Client: The target is the bacterial chemotaxis protein CheW: MRAQEEYFGVHADEKLQEEASEVQLVSFLLGEEEFGADILMVQEIIRMQPITRVPNAPHFVEGVINLRGKVIPIVDLRKRLHIDGITDKKKMRVIVVEVDTKMTGFIVDAVSQVLRIPKSTIEPPPSIVIAGIDSEYITGVSKLGEKLLILLDFSKILTTREKKALHEVET

The starting nanobody is: QLQLVESGGGLVQAGGSLRLSCTASGSSFAMGWFRQGPGKEREFVAVIFRDSGDTYYVDSVKGRFTISRDNAKNTLYLQMNSLKSEDTAVYYCAAGVFFSERGYDYWGKGTRVTVSS

Consultant: Every structure and outcome here is predicted, and none is measured.

Client: Numbering sequentially along each chain, the first candidate combines S52V and R102S. Binder Ser52 grazes target Arg47, and binder Arg102 rests against target Leu40. Can this variant out-bind the starting design?

Consultant: No, it is predicted to fall far short. It has no reliable bound pose, and the pair alone cannot show which substitution is responsible.

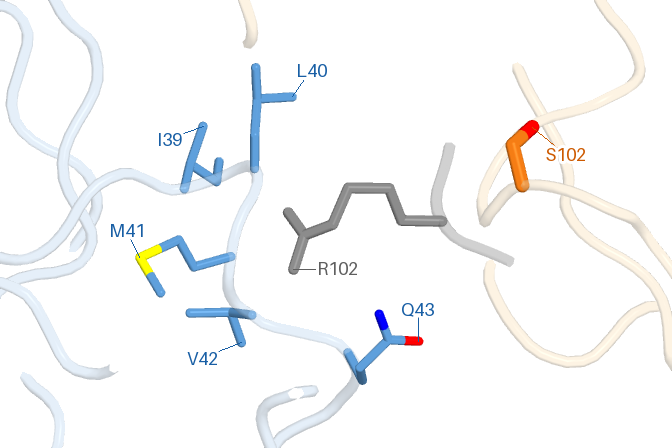
R102S near target Leu40, overlaid on the earlier pose, with the old side chain gray, the new one orange and target residues blue. In every panel, a dashed line is a polar contact in that particular model; only those that persist from model to model count as bonds in the text.

Client: Which direction does binding move with R102P, replacing that same arginine against Leu40?

Consultant: Sharply downward, in the prediction. No dependable pose emerges, but proline may distort the binder's loop as well as removing a long side chain.

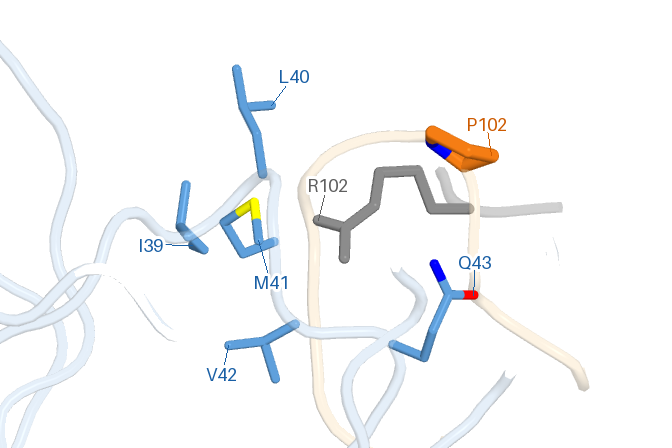
R102P beside target residues Ile39 through Gln43.

Client: Would R102S alone, at that Leu40 contact, count as affinity-maturing?

Consultant: No, it erodes predicted affinity. Its placement is uncertain, though serine may be too short to cover Leu40. The loss is smaller than with the pair, suggesting that S52V does harm too.

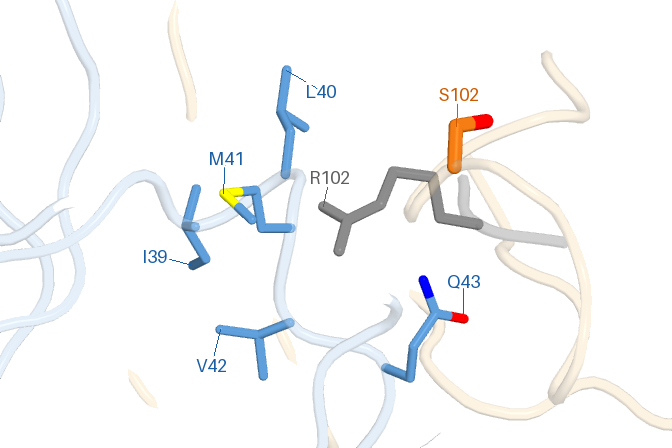
R102S with target Ile39, Leu40 and Met41.

Client: Binder Phe99 lightly brushes target Gln43, Lys70 and Met103. Could you check whether F99L, with R102K at the Leu40 contact, gives CheW a stronger partner?

Consultant: A weaker one is predicted. With no trustworthy pose and both substitutions made together, I cannot blame either.

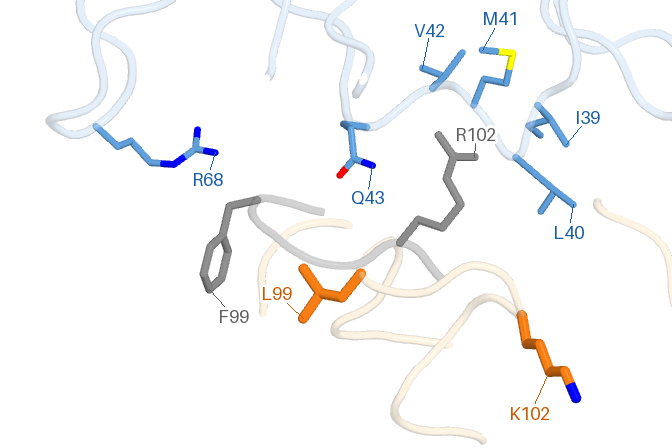
F99L and R102K on the earlier pose, with target Ile39 through Gln43 and Arg68.

Client: Binder Phe29 lies against target Glu44. Can the F29K variant out-bind the running best?

Consultant: No, its computed binding falls far short, with no clear pose. Lysine might seem a natural partner for glutamate, but target Arg68 is also nearby and could repel it.

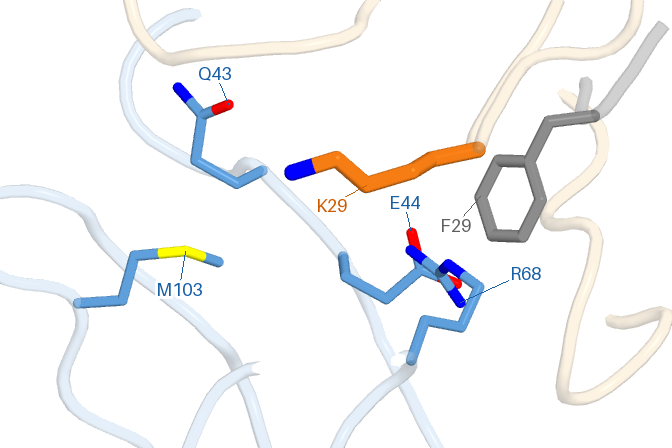
F29K with target Gln43, Glu44, Arg68 and Met103.

Client: Binder Tyr56 sits on target Ile45 and Val111, and binder Phe98 on target Gln43. Which way does binding move with Y56T plus F98R?

Consultant: Steeply downward, as modelled, and the new contacts are unresolved. Threonine may leave those hydrophobic strand residues uncovered, or arginine may bring an unwelcome charge; the effects cannot be separated.

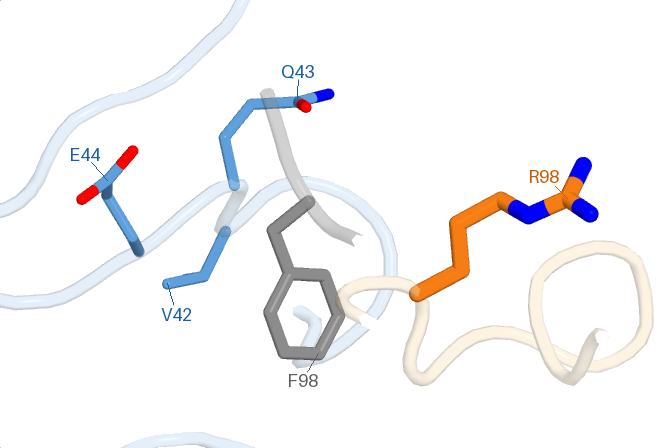
F98R on the earlier pose, with target Val42, Gln43 and Glu44.

Client: Would R102Y, trading the arginine on Leu40 for an aromatic ring, mature affinity?

Consultant: No, affinity is expected to erode. There is no firm pose to inspect, but a rigid ring may fit here less readily than a flexible, positively charged chain.

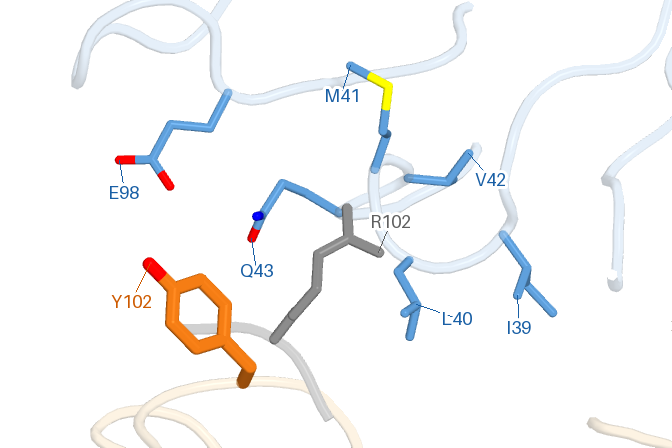
R102Y on the earlier pose, with target Ile39 through Gln43 and Glu98.

Client: F98L and R102D replace the binder's contacts with Gln43 and Leu40. Could you check whether they make a stronger partner?

Consultant: They make a weaker one, by prediction, without a settled pose. Short, negative aspartate seems a poor neighbour for leucine, although this candidate does not isolate it.

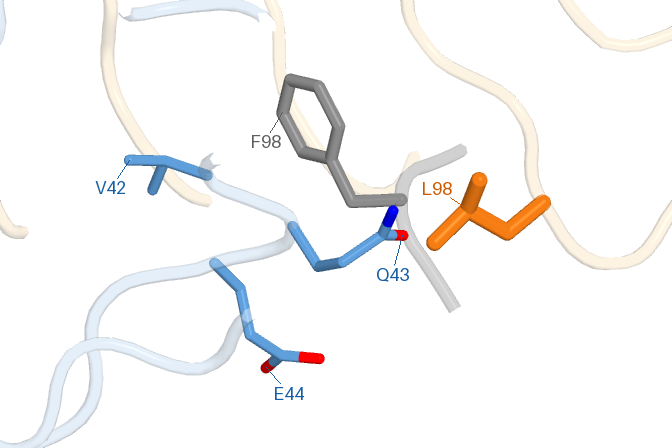
F98L on the earlier pose, beside target Val42, Gln43 and Glu44.

Client: Binder Asp54 forms salt bridges with target Arg47 and Arg93. Can D54A out-bind the running best?

Consultant: No, it is predicted to fall well short, by a large margin. No convincing complex emerges. Alanine cannot pair with either arginine, so the lost charge attraction is the likely cause.

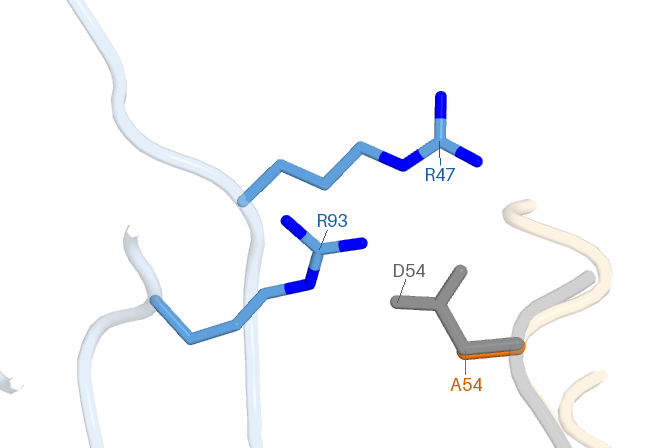
D54A on the earlier pose, with target Arg47 and Arg93.

Client: Which direction does binding move with S52K, where the binder's serine just reaches target Arg47?

Consultant: Far downward, according to the prediction. The geometry is uncertain, but lysine would put positive charge beside arginine. Since valine also seems harmful, this spot may need something small and polar. The starting design remains the running best.

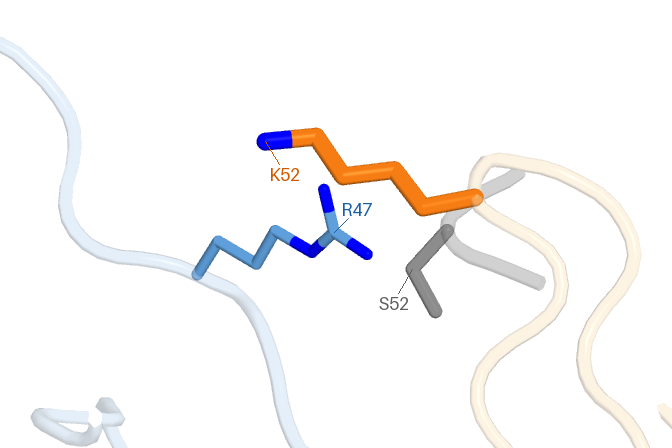
S52K on the earlier pose, with target Arg47.

Client: Would F29N with R102K, replacing the phenylalanine on Glu44 and the arginine on Leu40, be affinity-maturing?

Consultant: Yes, the pair matures predicted affinity and becomes the running best. The pose shifts, binder Asn29 hydrogen-bonds to target Glu44, and binder Lys102 keeps the Leu40 contact. Asparagine may suit Glu44 by donating a hydrogen bond without adding charge, while Lys102 preserves arginine's reach and charge. Neither earns the credit alone.

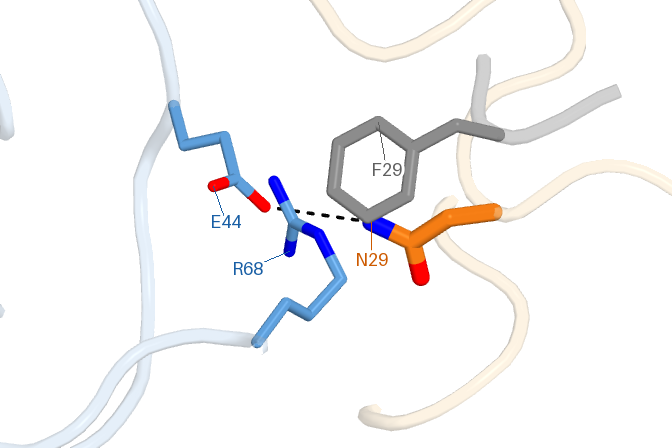
F29N with target Glu44 and Arg68.

Client: On that background, could you check whether F98L, at the contact with target Gln43, gives a stronger partner?

Consultant: Yes, a stronger one is predicted, and F98L is carried forward. Leu98 still lies against Gln43, and binder Arg35 moves near the like-charged target Arg116, so the contacts do not explain the gain. A smaller side chain may simply fit better. This also casts suspicion on R102D in the earlier pair, though the background differs.

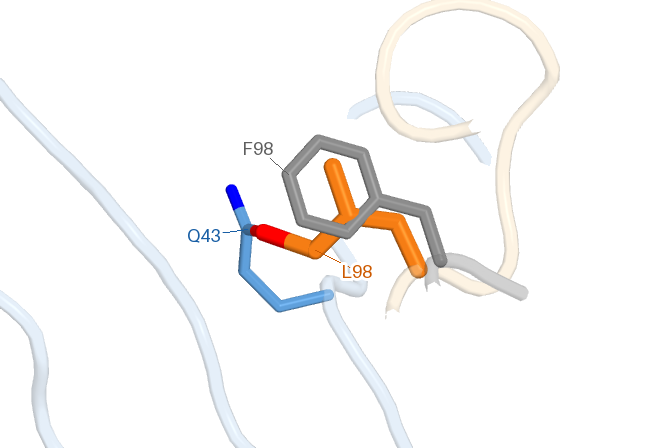
F98L with target Gln43.

Client: Binder Val97 only skims target Gln43, Glu44 and Arg68. Can the V97P variant out-bind the running best?

Consultant: No, its modelled binding falls short. Pro97 skims just Gln43, and the pose shifts. Binder Asn29 gains a hydrogen bond to target Arg68, binder Phe34 and Phe44 settle against target Leu40 and Gln24 respectively, and Arg35 leaves Arg116. However, binder Ser52 loses its packing against Arg47, and binder Tyr57 loses its backbone hydrogen bond with target Val114. Those losses may outweigh the gains, and Val97 stays.

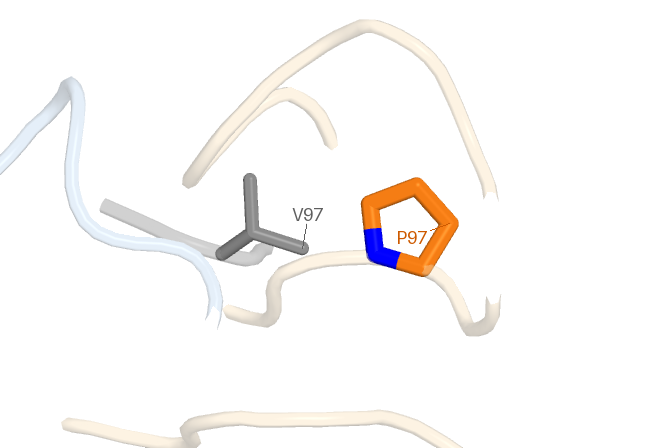
V97P, with the old binder laid onto the new pose and no target residue close enough to draw.

Client: Binder Phe49 presses against target Glu44. Which way does binding move with F49W?

Consultant: Strongly downward, as computed. The variant cannot be placed reliably, but tryptophan's larger ring may crowd this target strand.

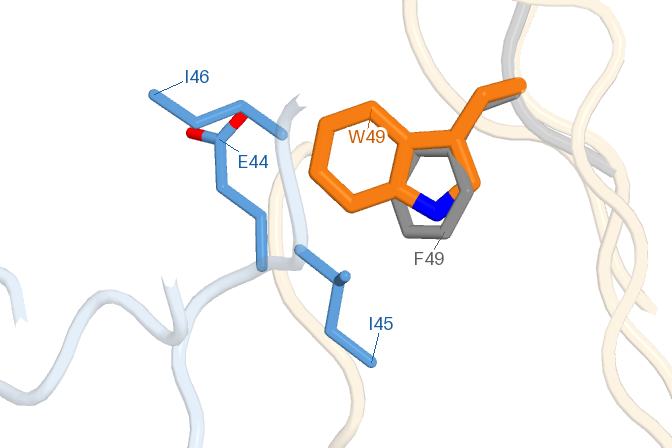
F49W on the earlier pose, with target Glu44, Ile45 and Ile46.

Client: Would L98G, removing the binder side chain that rests on Gln43, be considered affinity-maturing?

Consultant: Yes, it matures predicted affinity and is kept. Gly98 makes only glancing contact with target Gln43 and Glu44, while binder Ser100 gains packing against target Ile39. Less bulk and more backbone freedom may let the loop settle closer, consistent with the progression from phenylalanine to leucine to glycine.

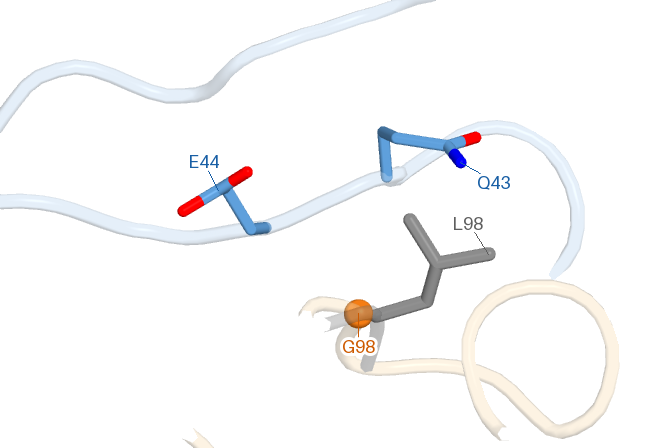
L98G with target Gln43 and Glu44.

Client: Which candidate ranks best overall?

Consultant: The one carrying F29N, F98G and R102K, which is predicted to bind far better than the start, with a confidently modelled interface: QLQLVESGGGLVQAGGSLRLSCTASGSSNAMGWFRQGPGKEREFVAVIFRDSGDTYYVDSVKGRFTISRDNAKNTLYLQMNSLKSEDTAVYYCAAGVGFSEKGYDYWGKGTRVTVSS

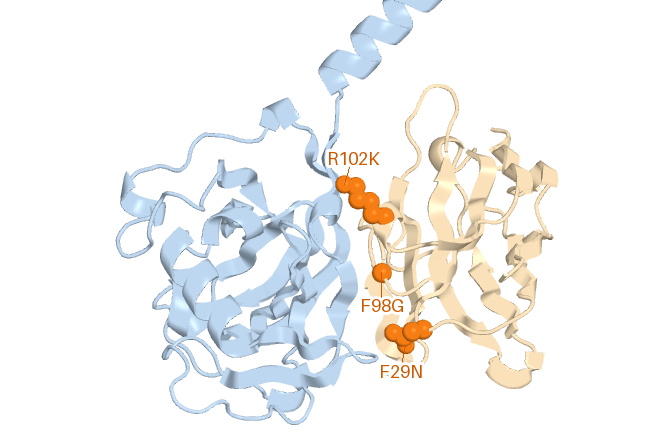
The whole final complex, with the target pale blue, the binder pale orange and side chains that differ from the start as orange spheres.

Client: What does CheW want from a binder?

Consultant: The predictions favor backbone pairing along its strands, with aromatic cover for their hydrophobic side chains. In the final model, binder Tyr57 and Asp59 make backbone hydrogen bonds with target Val114, as binder Phe99 does with target Gln43. Phe99 also covers target Val26, Ile39, Val42, Ile45 and Val114. Binder Tyr56 lies on target Ile45 and Val111, and binder Phe44 on target Ile39 and Val114, though no candidate tests these rings singly.

They also favor acids opposite the target's arginines: binder Asp54 against Arg47 and Arg93 and, on structural evidence alone, binder Glu43 against Arg116. Elsewhere on the binder, they prefer small, polar serine at 52 and glycine at 98. Neutral asparagine at 29 and flexible lysine at 102 are supported only as a pair, and neither is among the final model's main contacts.

The predictions argue against removing the acid at 54, placing lysine at 29 or 52, enlarging Phe49 to tryptophan, putting serine or tyrosine at 102, and stiffening the loop with proline at 97 or 102.